Mutating a minibinder against a CdiI protein

The target is a CdiI immunity protein domain-containing protein from Cellulosimicrobium.

Target sequence: MTTHHSLDAFFGSFFHQDWEEDYGSPAGALARFLDLVGPSRYDGLVDEIDSTLDRYRSDEQVVEWINGRLHAELYREAVGMPLRDWLLVVRGEVTARITASDLDGP

Starting binder: MSEEERERAEDRETILKIVELYEDRFHLVLSRAEAGTLTREQSRAIFESMPRHSQRVLIRRRGVDPGSPAGFARAVRAALDLYDRAQ

All structures here are modelled, and every effect on binding comes from a calculation on the interface, not from an experiment.

1. In helix 1 of the binder, E20 touches target H4, H5 and A9 and holds target R41 through a salt bridge and a backbone hydrogen bond. Its neighbor L21 rests against target A9, F14, F33 and L36. What does E20A/L21M do? Prediction: The mutant ranks about level with the start, which remains the running best. The binder adopts a different pose, in which neither new residue keeps a steady contact. The tie therefore says little about how these side chains suit the original site.

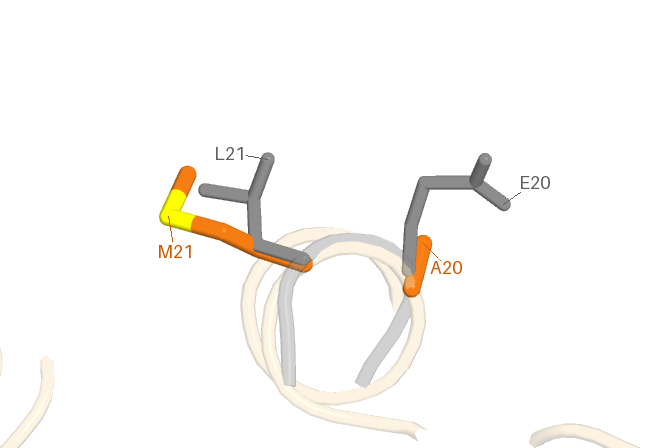
E20A/L21M, with the old binder laid onto the new pose and no target residue near enough to draw; close-ups show old side chains in gray, new ones in orange and target residues in blue. The close-ups each come from a single predicted structure, whose polar contacts are dashed; only those that persist from model to model count as bonds in the text.

2. E20D keeps the negative charge that pairs with target R41, on a side chain one carbon shorter. Is charge enough? Prediction: The mutant falls far behind, and the model cannot place it confidently. Shorter reach may matter in this sequence, but without a reliable pose that is a guess.

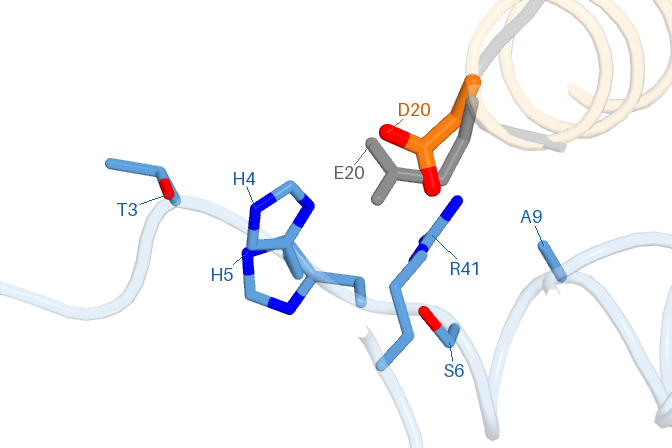
E20D laid onto the earlier pose, near target H4, H5, A9 and R41.

3. Also in helix 1, binder E13 has no steady partner and I18 only grazes target S13. How does E13R/I18V fare? Prediction: It is a much poorer predicted binder, with no dependable pose. Arginine might be repelled by nearby target R69, or the smaller valine might loosen the binder's own packing. The two effects cannot be separated.

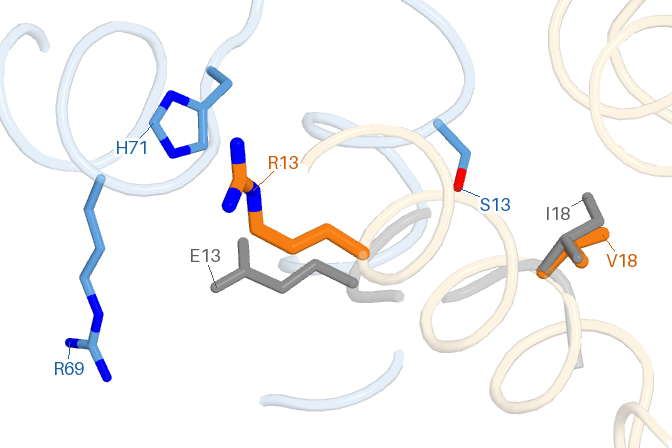
E13R/I18V, with target S13, R69 and H71.

4. Binder Y22 lies against target L36. Can Y22M do the same job with a flexible, nonpolar chain? Prediction: The mutation is predicted to impair binding, and the binder's placement becomes uncertain. A broad, rigid ring may cover the leucine better than methionine does.

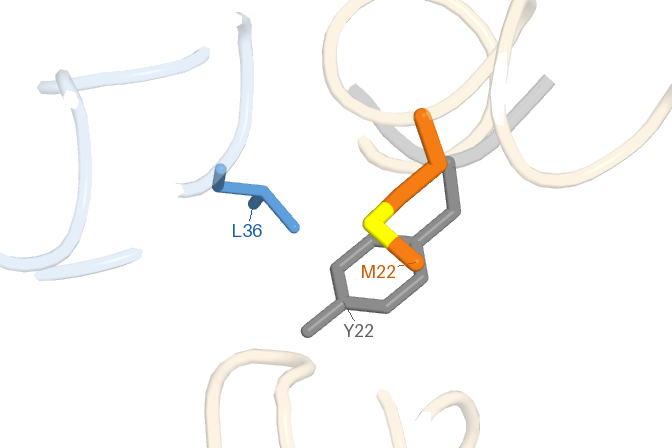
Y22M beside target L36.

5. One turn along, binder R25 both leans on target L36 and hydrogen-bonds to its backbone. What happens with R25F? Prediction: The mutant ranks far lower and finds no convincing pose. Phenylalanine suits a leucine neighbor in principle, but its side chain cannot donate a hydrogen bond, which may be the cost.

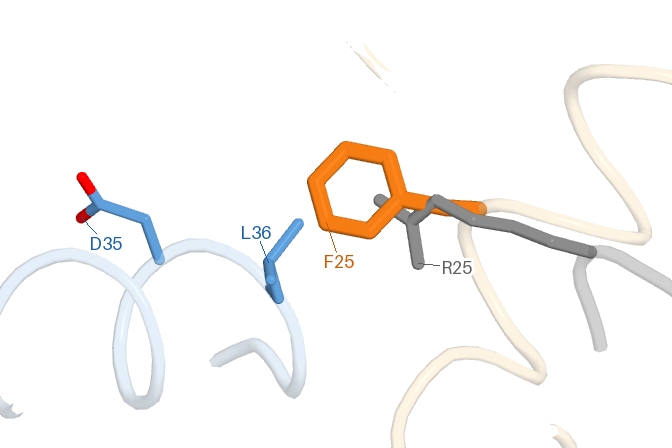
R25F, with target D35 and L36.

6. A75, in binder helix 4, makes no lasting contact with the target. Does the hydroxyl added by A75S matter? Prediction: The mutation is predicted to destabilize the complex severely, leaving the pose unresolved. Interface contacts do not explain this. Serine favors helices less than alanine, so an effect on the binder's fold is possible.

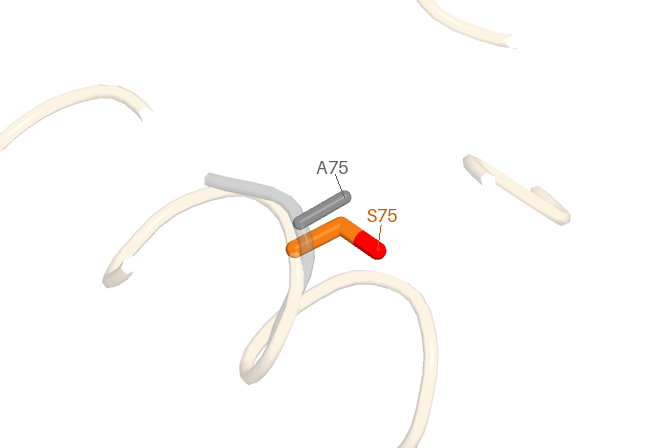
A75S laid onto the earlier pose, with no target residue close enough to show.

7. Binder Y22 meets target L36, while R56 in helix 3 forms a salt bridge with target D18. What comes of Y22T/R56H? Prediction: The pair comes out far behind, without a trustworthy pose. Threonine offers less surface than tyrosine, and histidine is shorter than arginine and mostly uncharged. Either could be responsible.

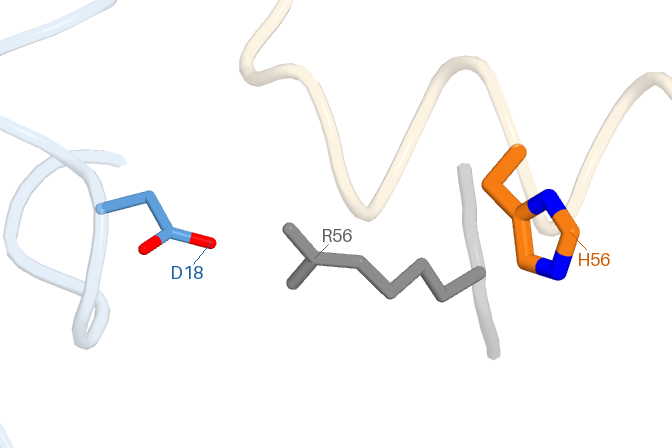
The R56H mutation of this pair, with target D18.

8. I18T puts a polar group where the binder brushes target S13, and E20D shortens the acid facing target R41. How does I18T/E20D compare with the running best? Prediction: It ranks much lower, and its position on the target is uncertain. E20D alone already does this to the starting sequence, so we learn little about threonine.

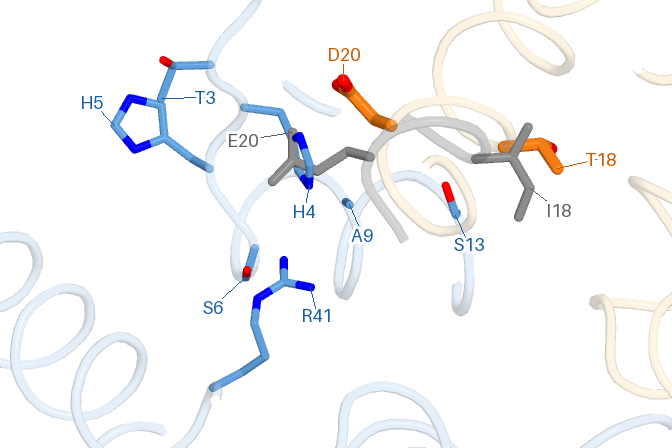
I18T/E20D, with target residues including H4, H5, S13 and R41.

9. Binder L21 sits among target A9, F14, F33 and L36, and binder R56 pairs with target D18. What should we expect of L21I/R56S? Prediction: A large loss in binding is predicted, and no reliable pose emerges. Isoleucine branches next to the backbone and may fit the hydrophobic patch poorly, while serine cannot form the salt bridge. The blame cannot be divided.

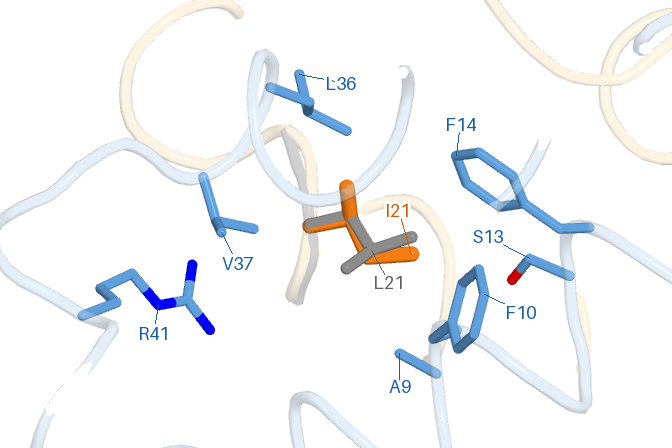
The L21I mutation of this pair, laid onto the earlier pose near target A9, F14 and L36.

10. Binder R25 bonds to the backbone of target L36, and P51, in the loop before helix 3, nestles against target S13 and F14. Where does R25Y/P51V land? Prediction: It lands far behind, with no settled pose. Tyrosine can donate a hydrogen bond, though with a different geometry from arginine, and losing proline may relax the loop. Neither idea is tested separately.

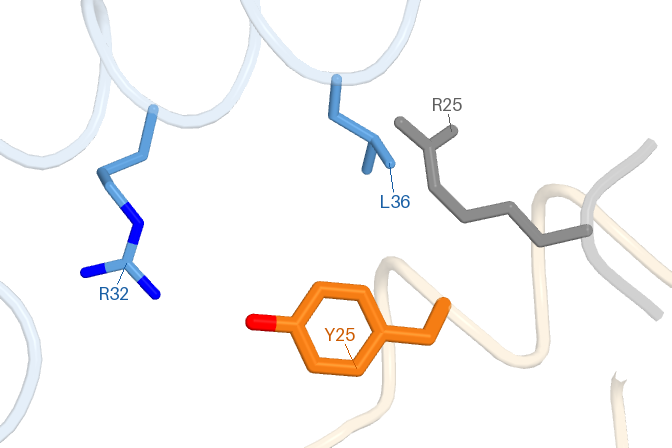
The R25Y mutation of this pair, laid onto the earlier pose near target R32 and L36.

11. E20L/L21V makes the binder's partner for target R41 nonpolar and shrinks the side chain against target F14 and F33. What is the result? Prediction: This is a far poorer predicted binder, and the model is unsure where it sits. Lost charge pairing and thinner hydrophobic packing are both plausible causes, although mutant 1 changes the same positions and holds level in another pose.

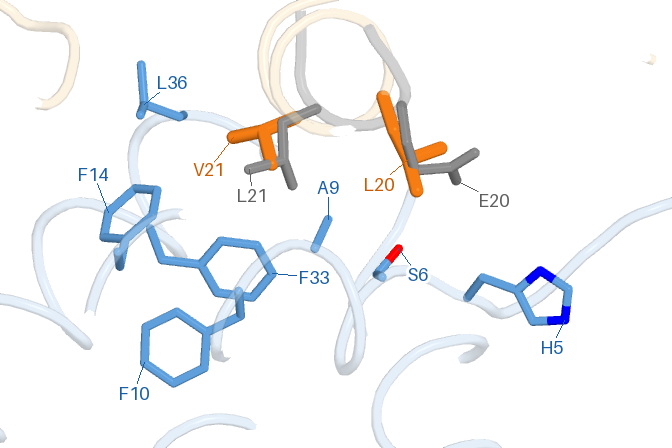
E20L/L21V, with target residues including H5, A9, F14, F33 and L36.

12. Binder E20 touches target H4, H5 and A9 as well as R41. What if E20M alone supplies a long side chain without the charge? Prediction: The mutant ranks lower. M20 still reaches both histidines, but the links to R41 and A9 disappear, and binder L21 loses touch with target L36. In this pose, the acid seems to help seat helix 1.

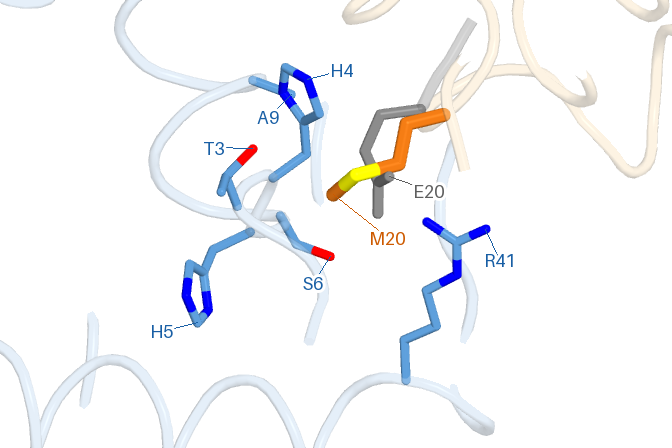
E20M, with target residues including H4, H5, A9 and R41.

13. R25I offers target L36 an aliphatic neighbor in place of the arginine that bonds to its backbone. How does that trade work out? Prediction: It is predicted to impair binding greatly, and no pose is credible. Every mutant that replaces R25 has fallen far behind, which suggests that arginine's reach and hydrogen bonding matter more than added hydrophobic surface.

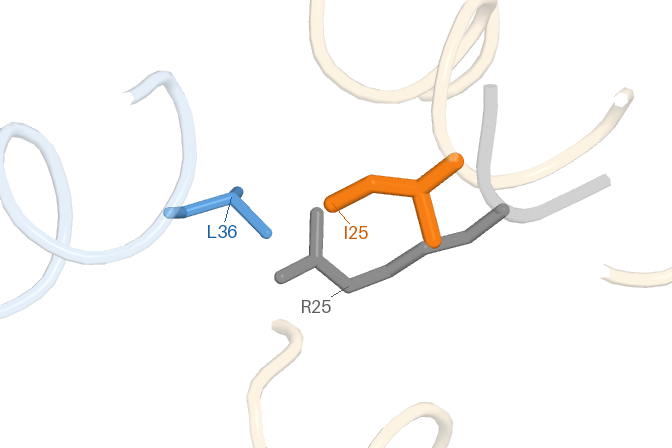
R25I next to target L36.

14. Binder K17, in helix 1, lies over target A9 and G12. What does the ring brought by K17Y do there? Prediction: The mutant comes out far ahead and becomes the running best. Y17 touches the same residues, while binder R52 loses a backbone hydrogen bond to target D22, so new partners do not explain the gain. Alanine and glycine leave a shallow surface on the target's helix, which a flat ring probably covers better than a mobile, charged lysine.

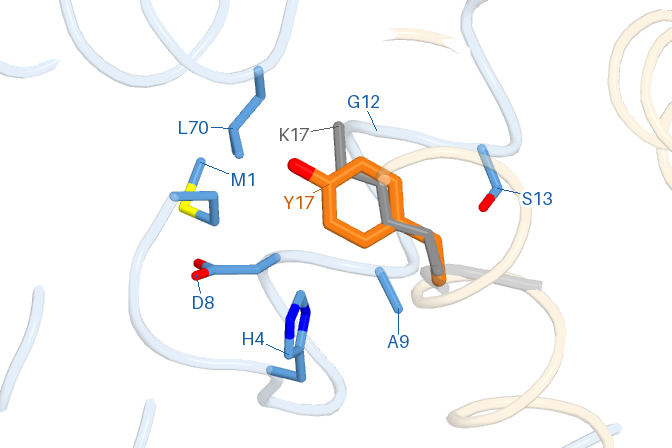
K17Y, with target residues including D8, A9, G12 and S13.

15. We now build on K17Y. Binder F26, in helix 1, has no steady target contact. What follows from F26L? Prediction: The mutant is a poorer predicted binder than the running best. L26 also stays clear of the target, so the contacts offer no reason. The ring may support the binder's own structure.

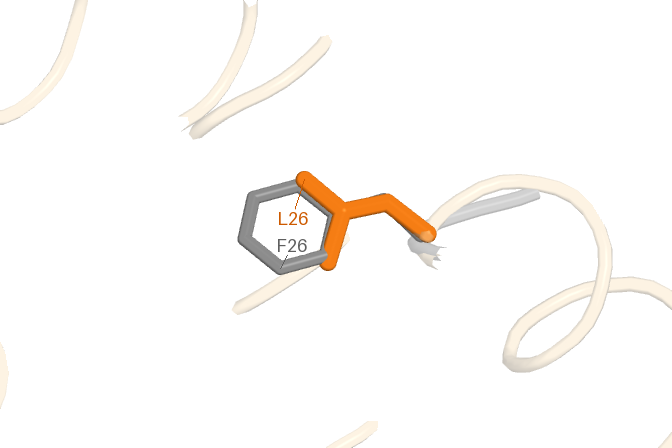
F26L, with no target residue near enough to appear.

16. Farther along helix 1, binder A33 likewise has no steady partner on the target. What does the extra bulk of A33M bring? Prediction: The mutant ranks far lower. M33 gains no steady contact, and the binder takes a different pose. Methionine may crowd the binder's helices, but the contacts do not establish this.

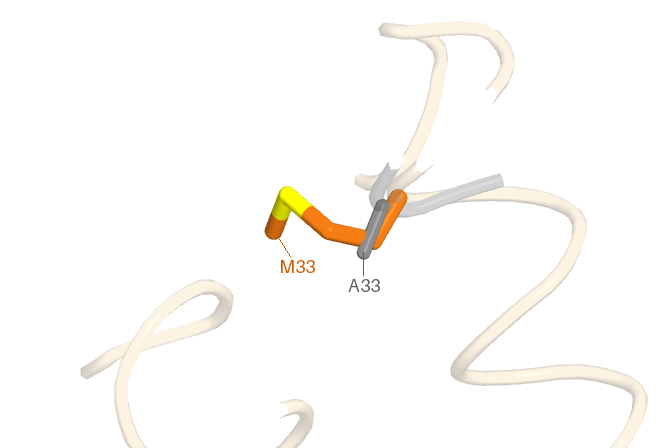
A33M, with the old binder laid onto the new pose and no target residue in range.

17. Binder Y17 covers target A9 and G12. How does a small polar side chain compare, in Y17N? Prediction: The mutation is predicted to destabilize the complex. N17 keeps A9 but no longer reaches G12. Taken with the lysine result, this suggests that the site rewards a broad, flat side chain.

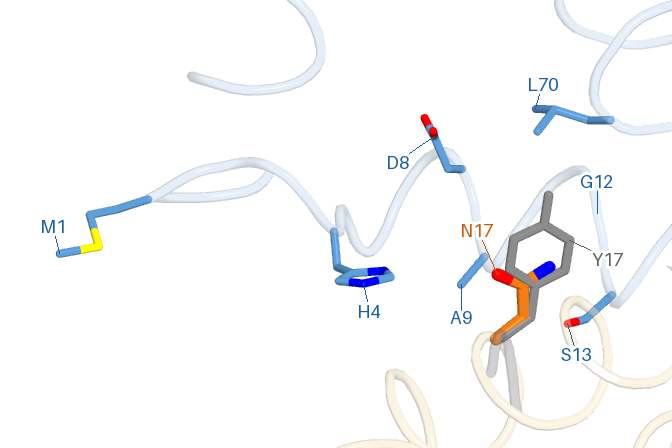
Y17N, with target residues including D8, A9 and G12.

18. In the running best, binder E20 touches target H5 and A9 and bonds to R41, while I46 in helix 2 has no steady target contact. What does E20D/I46L do? Prediction: The pair is predicted to improve binding and becomes the running best. D20 keeps A9 and both links to R41, touches H4, and hydrogen-bonds to the backbone of H5. L46 has no steady contact. The new bond may help, but neither mutation can take the credit alone. Since E20D ranks far lower in the starting sequence, aspartate's fit probably depends on Y17, L46 or both.

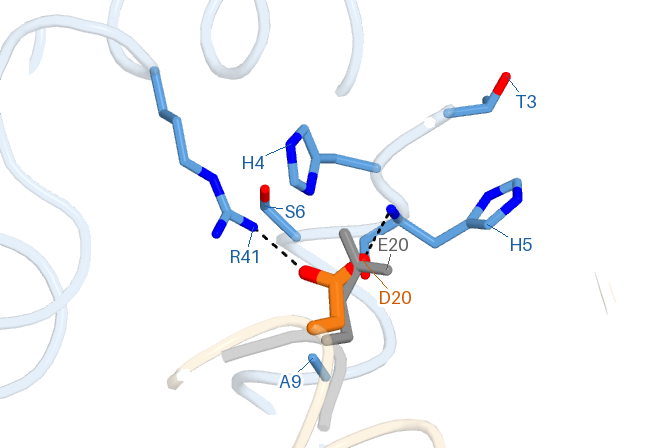
The E20D mutation of this pair, with target residues including H4, H5, A9 and R41.

19. Binder S54, in helix 3, only skims target S13. What does the larger amide of S54N do? Prediction: The mutant comes out far behind, and the running best stands. N54 still makes only glancing contact with S13, while binder D20 loses its hydrogen bond to the backbone of target H5. The added bulk may shift the binder slightly, though the contacts only partly explain so large a drop.

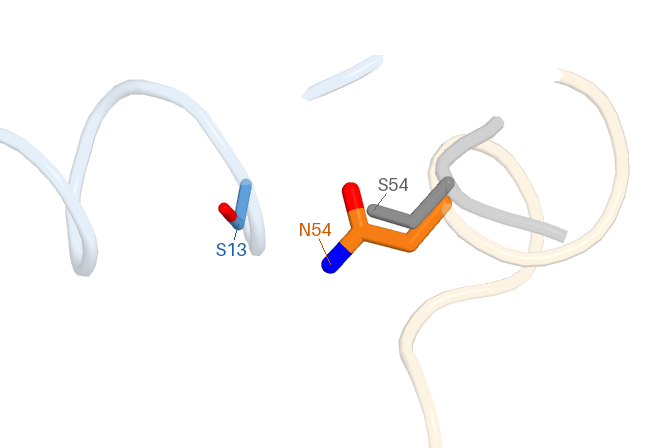
S54N beside target S13.

The best design overall is mutant 18, which carries K17Y/E20D/I46L. It ranks far higher than the start, and its predicted interface is confident.

Final binder: MSEEERERAEDRETILYIVDLYEDRFHLVLSRAEAGTLTREQSRALFESMPRHSQRVLIRRRGVDPGSPAGFARAVRAALDLYDRAQ

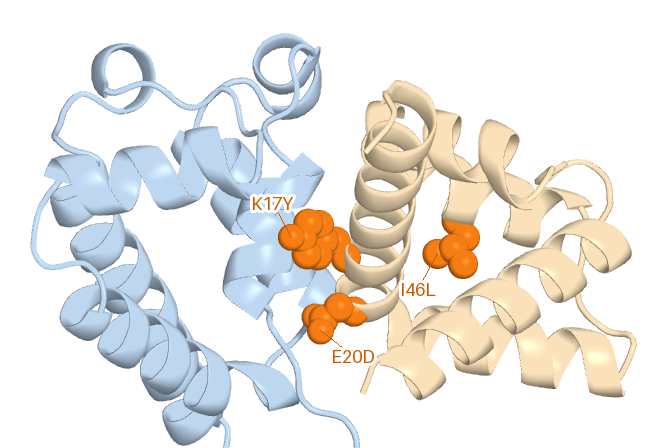
The whole final complex, with the target in pale blue, the binder in pale orange and the side chains that differ from the start as orange spheres.

What does this target want from a binder? In helix 1, the predictions most clearly favor a flat aromatic ring at position 17, which in the final model covers target D8, A9 and G12. Position 20 is best given an acid that pairs with target R41, with aspartate favored only alongside Y17 and L46. Leucine at 21 fills the hydrophobic patch of target A9, F14, F33 and L36, although it was never changed alone. Tyrosine at 22 and arginine at 25 are preferred against target L36, where the arginine also bonds to the backbone.

In and just before helix 3, binder P51 meets target S13 and F14, H53 meets target H16, and R52 and R56 answer the target's acidic D18, E21 and D22. These contacts argue for keeping positive charge there, though no single mutation tests it. At the rim, the final model also pairs binder E13 with target R69, E10 with target H71, S49 with target R32 and Y83 with target T2.

The predictions disfavor a small polar residue at 17, methionine at 20 or 22, hydrophobic replacements for R25 and asparagine at 54. They also warn against treating positions away from the target as free to change, since F26L, A33M and A75S all rank lower.